# Tuning a minibinder against a PTS IIA component

The binder covered a mostly helical surface of the mannose/fructose/sorbose-specific PTS system IIA component from Lactobacillaceae. Hydrophobic side chains lay among polar and charged ones there, with a loop alongside.

Target sequence: MRLILVSHGLFAKELLESAELIVGKIPGACAYGLTPEMGPADLQKKLEVELKKSSPEQEVLLALDLLGGTPSNVAVQLLSQFPQIEIVTGINLPMVIEFSNQQLLGDKLDLNQLLSMGVQGITNVKEKVAADDDEDET

Starting minibinder, 86 residues: SLKKKIAELKAALENSQNKPARLAKLVKVQKKNLEEKYKDPKSAAKLKDLKDAVDYLFELSKKVSAQMVKELKKQIKKAEKKLAAQ

Backbone model:
Amino acid sequence: MRLILVSHGLFAKELLESAELIVGKIPGACAYGLTPEMGPADLQKKLEVELKKSSPEQEVLLALDLLGGTPSNVAVQLLSQFPQIEIVTGINLPMVIEFSNQQLLGDKLDLNQLLSMGVQGITNVKEKVAADDDEDET
Amino acid sequence: SLKKKIAELKAALENSQNKPARLAKLVKVQKKNLEEKYKDPKSAAKLKDLKDAVDYLFELSKKVSAQMVKELKKQIKKAEKKLAAQ
């Protein structure tokens, strides 16, 4: 399985570097940023070149910052040429770490586990602390 | 087919049930690699921070796996009941 991160600006690159501080180099992972100078066609060409490096049998996860922007629209258009790719949005650090774990374990790509890690890794810390204190009042 | 769906769900259930034990082995390797990279005593605080991050993510993965096991069991029961009604 292979990870391709795409974002507006530098977010995808910095996210990958942050994940690699924790788990080490993630084999075959790459990151692309949409700059103000780039149009949709420029991004599509970069991703086409990158996707052609993978065989049709290799699982590929295309992970995006947002649904509904240029990276998302380009990713959906690429499905006609690369129907084997999986696409997720709202990428965060627990999701990238979960991808790395699945890759190192030799697992088949499990999007439900990956999305769940992303969602459950988001916490309102003040509510969690307040809930722990309330258990002692009764 | 419904039979194929049930077989896929059962394979996913087995994977989710075994994930914590397999990940625990990976976590040991990840910590060992961090200890080797940050063996300089001046890096002790960095090493602790990164090991704590690994531990947090492992605990989170265990919670997620447990929830997925519960959900997959429900889906399998529902699909088996539907198959038996055919």

All structures and effects on binding were computed, not measured. Each mutant was built on the best design so far, the incumbent, and its mutations were carried forward only if it took that place. Mutations always refer to the binder.

## 1. K19F/L47G

K19, in helix 1, formed a salt bridge with target E98 and leaned on L105, while L47, in helix 2, had no steady partner. The mutant severely underperformed in silico and could not be placed reliably on the target. Phenylalanine cannot pair with the acid, and glycine may have destabilized the helix.

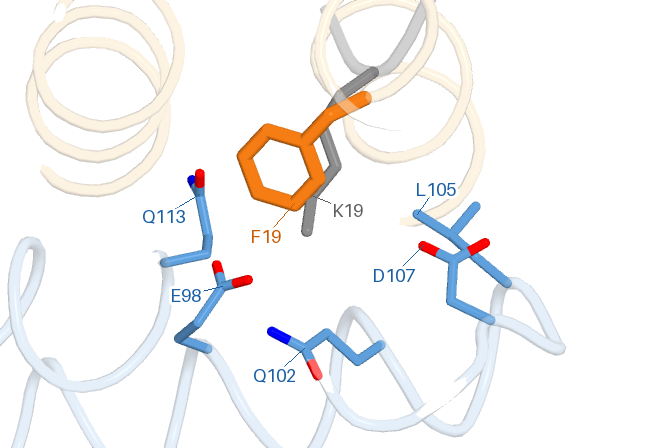
K19F, overlaid on the earlier pose near target E98 and L105, with the old side chain gray, the new orange and target residues blue. The close-ups each come from a single predicted structure, whose polar contacts are dashed; the text follows the consensus of the predictions, so the two can differ.

## 2. K19L/L60M

K19 paired with target E98, and L60, in helix 2, lay against target M117, Q120 and G121. Binding was predicted to weaken greatly, again without a dependable pose. Both mutants so far had made position 19 nonpolar, suggesting that target E98 needed a polar partner.

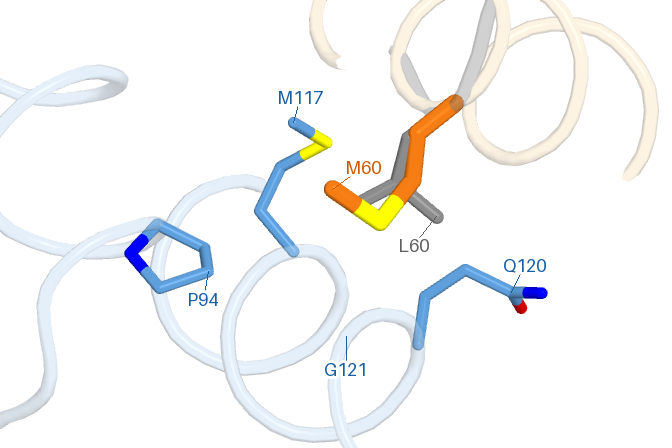
L60M beside target M117, Q120 and G121.

## 3. L57N/Q67E

In helix 2, L57 covered target P94 and I97, and Q67 hydrogen-bonded to target Q120. Predicted binding was essentially unchanged, so the incumbent stayed. N57 kept target I97, E67 kept the hydrogen bond, and binder A53 reached target I22, perhaps offsetting the lost proline contact.

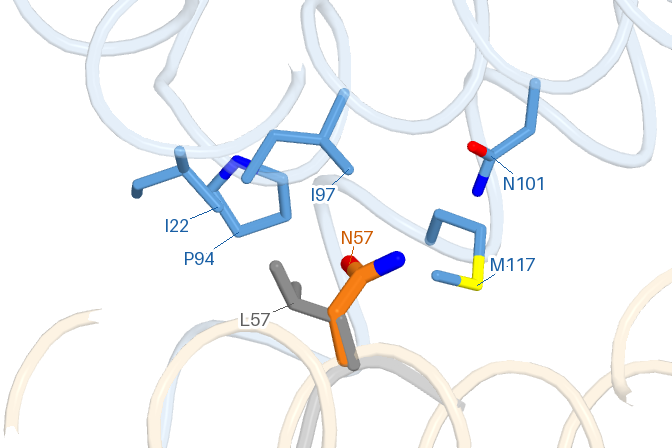
L57N near target I22, P94 and I97.

## 4. V64T/Q67K

V64, in helix 2, rested on target S116, M117 and Q120, the last also bonded by binder Q67. This mutant roughly matched the incumbent in silico and was not kept. T64 retained target S116 and M117, while K67 bonded to and lay along Q120. Threonine's valine-like shape probably eased the swap.

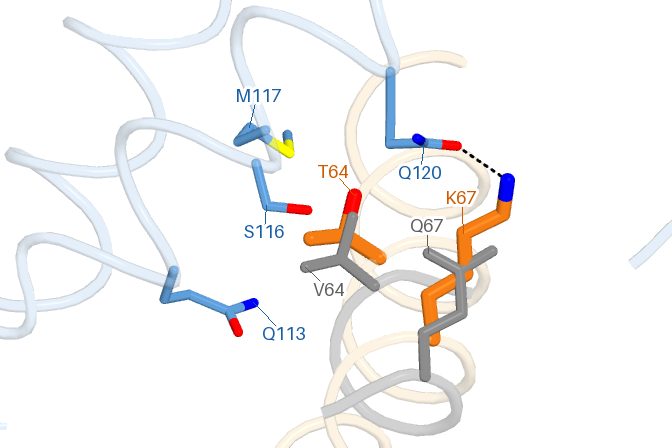
V64T/Q67K facing target S116, M117 and Q120.

## 5. R22G/Q67T

R22, in helix 1, lay against target L105, hydrogen-bonded to its backbone and formed a salt bridge with D107. Q67 bonded to target Q120. The pair was predicted to weaken binding sharply. G22 and T67 merely grazed target L105 and Q120, respectively, probably being too short to maintain those bonds.

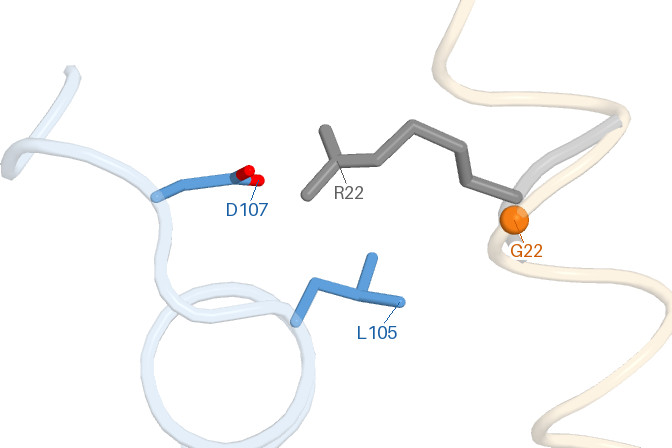
R22G beside target L105 and D107.

## 6. N15Q/K19Y/L57M

N15, in helix 1, only brushed target D107 and D110. K19 met target E98 and L105, and L57 met target P94 and I97. The mutant outperformed the start in silico and became the incumbent.

Q15 reached target D107 and hydrogen-bonded to the K108 backbone. Y19 bonded to target E98 and lay across E98, Q102 and L105, while M57 kept leucine's partners. Tyrosine plausibly combined a broad ring with the polar tip that phenylalanine lacked, though no mutation was tested alone.

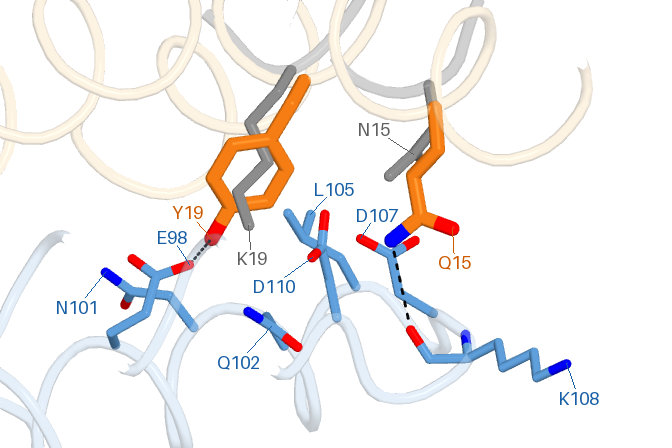
K19Y and N15Q among target E98, Q102, L105, D107 and K108.

## 7. L26V/Y56L/S61N

L26, in helix 1, nestled against target N101, L104 and L105. In helix 2, Y56 skimmed target G121 and S61 touched target M117. Binding was predicted to weaken. V26 retained only target L105, L56 had no steady partner, and binder Q15 left the loop. These losses apparently outweighed new hydrogen bonds from N61 to target E98 and Q113.

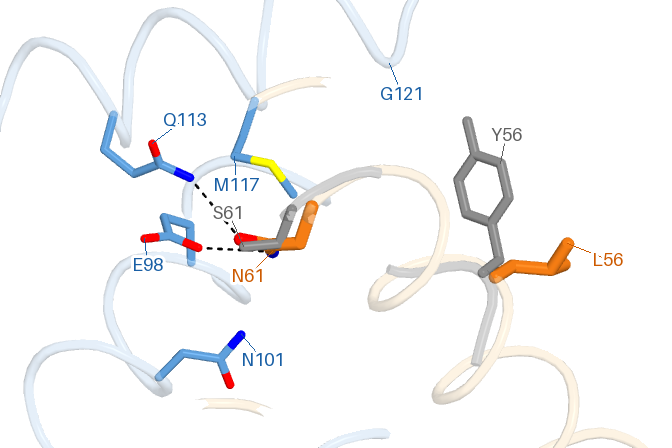
S61N and Y56L near target E98, Q113, M117 and G121.

## 8. S65T/M68R

In helix 2, S65 hydrogen-bonded to target Q113 and M68 rested on target N112. The mutations were predicted to strengthen binding, and both were carried forward. T65 and R68 preserved those contacts, and R68 added a salt bridge to target D110. That charge pairing was a likely contributor, although its effect could not be separated from threonine's.

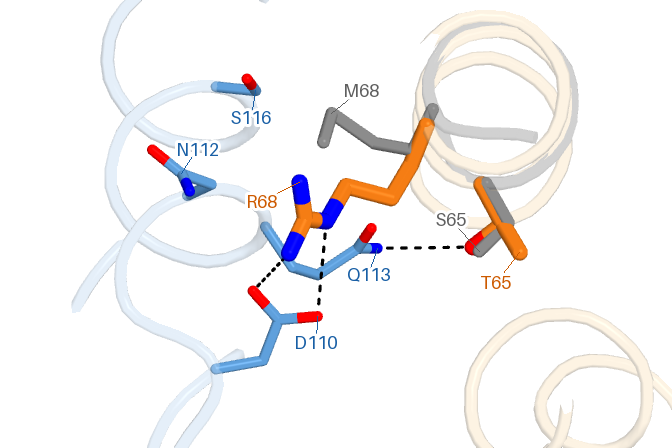
M68R and S65T beside target D110, N112 and Q113.

## 9. Q15H/T65S/R68N

Q15 held target D107 and K108, T65 bonded to target Q113, and R68 engaged target D110 and N112. The combination underperformed in silico. H15 bonded to target D107 and N68 to target Q113, which S65 now scarcely reached. The new bonds seemingly could not replace the salt bridge and the link to the target's K108 backbone.

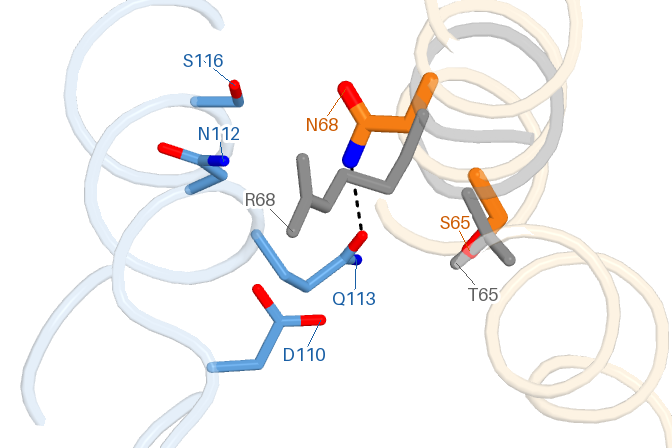
R68N and T65S beside target D110, N112 and Q113.

## 10. N18T/Q30R

In helix 1, N18 had no lasting target contact and Q30 hydrogen-bonded to target N101. Outperforming the incumbent in silico, this mutant replaced it. R30 lay against target V23 and bonded to both S100 and N101, while T18 remained unengaged. Arginine's reach offered the likelier explanation, but an indirect effect of T18 remained possible.

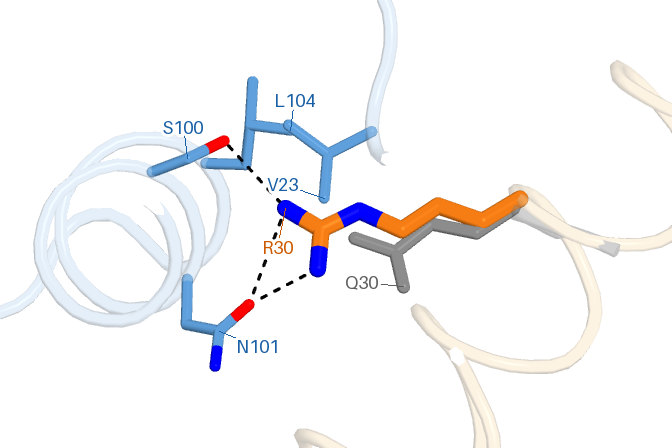
Q30R among target V23, S100 and N101.

## 11. R22L/R30H

R22 engaged target L105 and D107, and R30 spanned target V23, S100 and N101. Predicted binding weakened greatly. L22 kept target L105 but lost the salt bridge, and H30 kept target V23 and N101 but lost S100. Packing apparently could not substitute for the arginines' far-reaching polar ends.

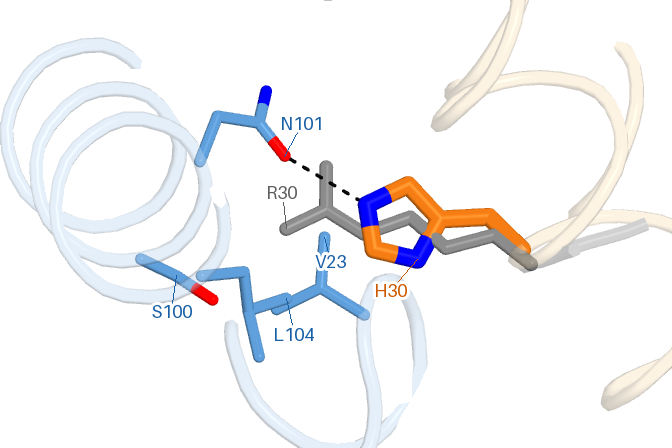
R30H among target V23, S100 and N101.

## 12. Y19S/R30S

Y19 bonded to target E98 and covered Q102 and L105, while R30 held target V23, S100 and N101. The mutant underperformed by a wide margin in silico. S19 only grazed target L105, and S30 had no stable contact. A hydroxyl on so short a side chain was probably out of range at either site.

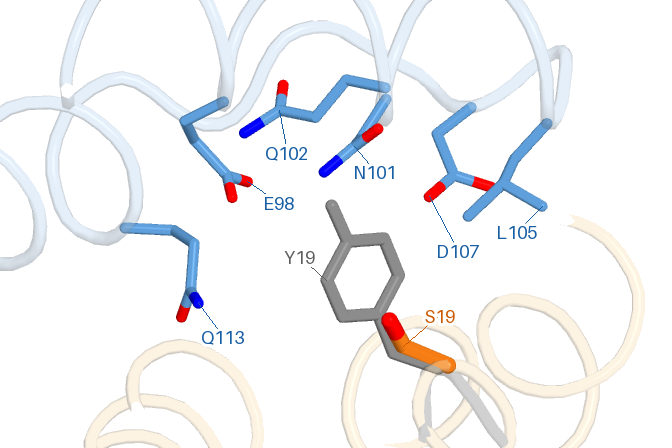
Y19S near target E98, Q102 and L105.

## 13. A53Y/V64Q

A53, in helix 2, sat against target I22, and V64 against target S116, M117 and Q120. A large weakening of binding was predicted. Y53 added target I97, but Q64 lost target S116. Binder L50 also left target L21, and binder Q67 lost its hydrogen bond, suggesting that the extra bulk disturbed the seating of helix 2.

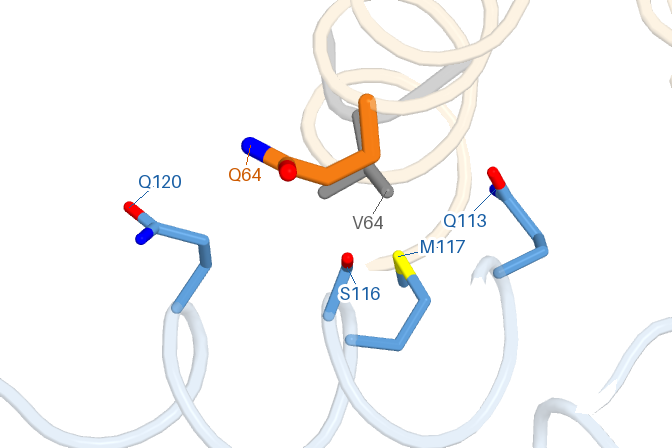
V64Q facing target S116, M117 and Q120.

## 14. L50V/S61L

Along helix 2, L50 touched target L21 and S61 touched target M117. This pair underperformed in silico. V50 hardly reached its partner, L61 gained no new one, and binder Y19 traded target Q102 for Q113. Valine may have been too short, or leucine may have crowded the tyrosine.

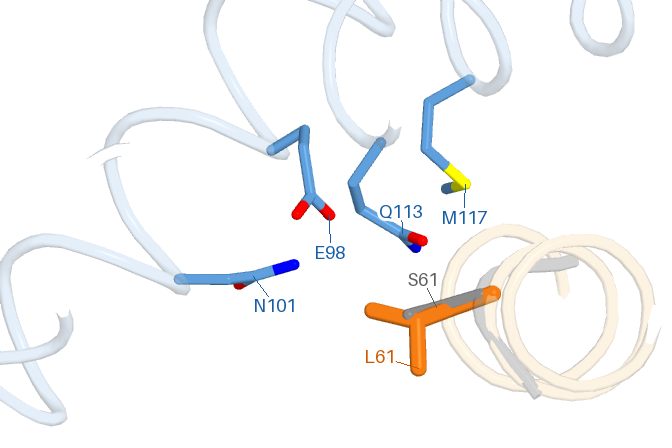
S61L near target E98, Q113 and M117.

## 15. R30I/V54Q/L60I

R30 gripped target V23, S100 and N101. In helix 2, V54 brushed target I22 and L60 covered target M117 and Q120. The mutations were predicted to weaken binding. Q54 bonded to the target's I22 backbone and I60 kept leucine's partners, but I30 made only glancing contacts. Losing arginine's hydrogen bonds, along with contacts from binder L50 and Q67, probably outweighed the gain.

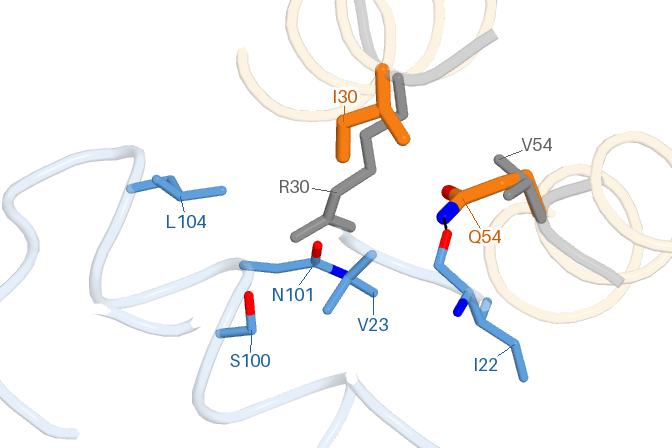
R30I/V54Q near target I22, V23, S100 and N101.

## 16. Q15R/R22K

Q15 touched target D107 and the K108 backbone, while R22 paired with target D107 and leaned on L105. In silico, the mutant underperformed. R15 found no steady partner, and K22 kept only target L105. Positive charge alone seemed insufficient at this loop, where side-chain geometry probably mattered too.

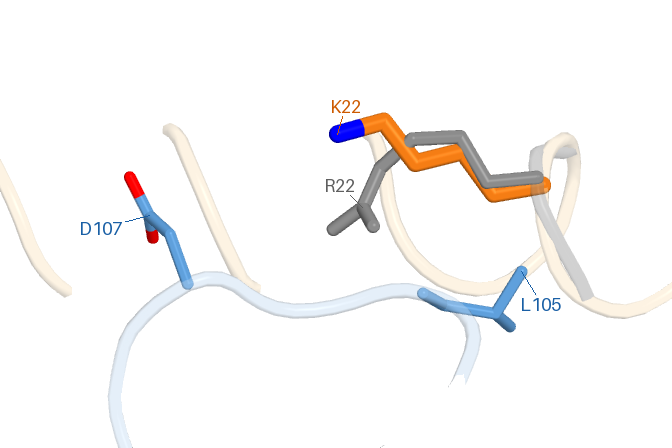
R22K beside target L105 and D107.

## 17. L23F/S61L/T65Q

Binder L23, in helix 1, lay on target N101 and L105. S61 met target M117, and T65 bonded to target Q113. Binding was predicted to weaken substantially. The replacements kept those partners, yet binder Q15 lost the loop and Y19 lost target Q102. The larger side chains may have displaced helix 1, though their own contacts did not explain the drop.

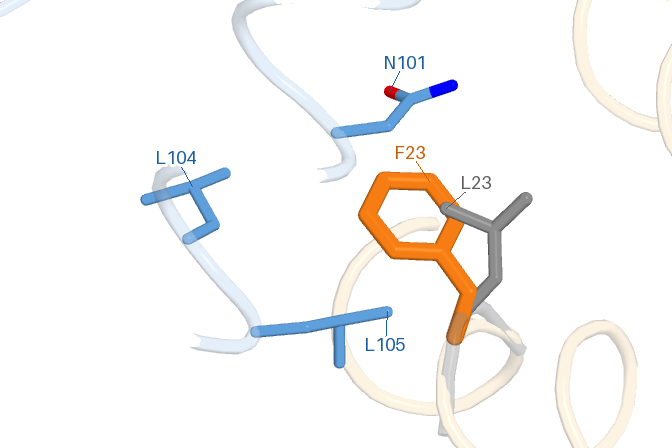
L23F against target N101, L104 and L105.

## The final design and what the target favored

Mutant 10 was the overall best and far outperformed the start in silico, with a confidently predicted interface. It carried N15Q/N18T/K19Y/Q30R/L57M/S65T/M68R.

Final sequence: SLKKKIAELKAALEQSQTYPARLAKLVKVRKKNLEEKYKDPKSAAKLKDLKDAVDYMFELSKKVTAQRVKELKKQIKKAEKKLAAQ

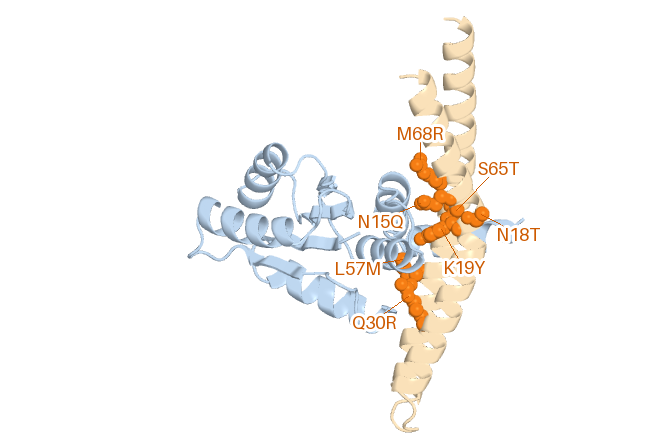
The final complex, with the target pale blue, the binder pale orange and side chains that differ from the start as orange spheres.

Because mutations came in groups, preferences at single positions remained inferences. On helix 1, the predictions favored long side chains with polar ends: Q15 at the target's D107–K108 loop, Y19 at target E98, R22 at target D107, and R30 at target S100 and N101. Between them, binder L23 and L26 supplied hydrophobic cover for target L105.

On helix 2, they favored nonpolar L50, A53 and M57 against target L21, I22, P94 and I97, and binder L60 and V64 around target M117. Hydrogen-bonding side chains at binder positions 65 and 67 and an arginine at 68, facing target D110, completed the interface. Positions 57, 64 and 67 tolerated some polar substitutions.

The predictions disfavored mutants that put a purely nonpolar or tiny residue at binder position 19, replaced the interface arginines, shortened L26 or L50, or added bulk at 23, 53 or 61. A new hydrogen bond was often not enough when established contacts were lost elsewhere.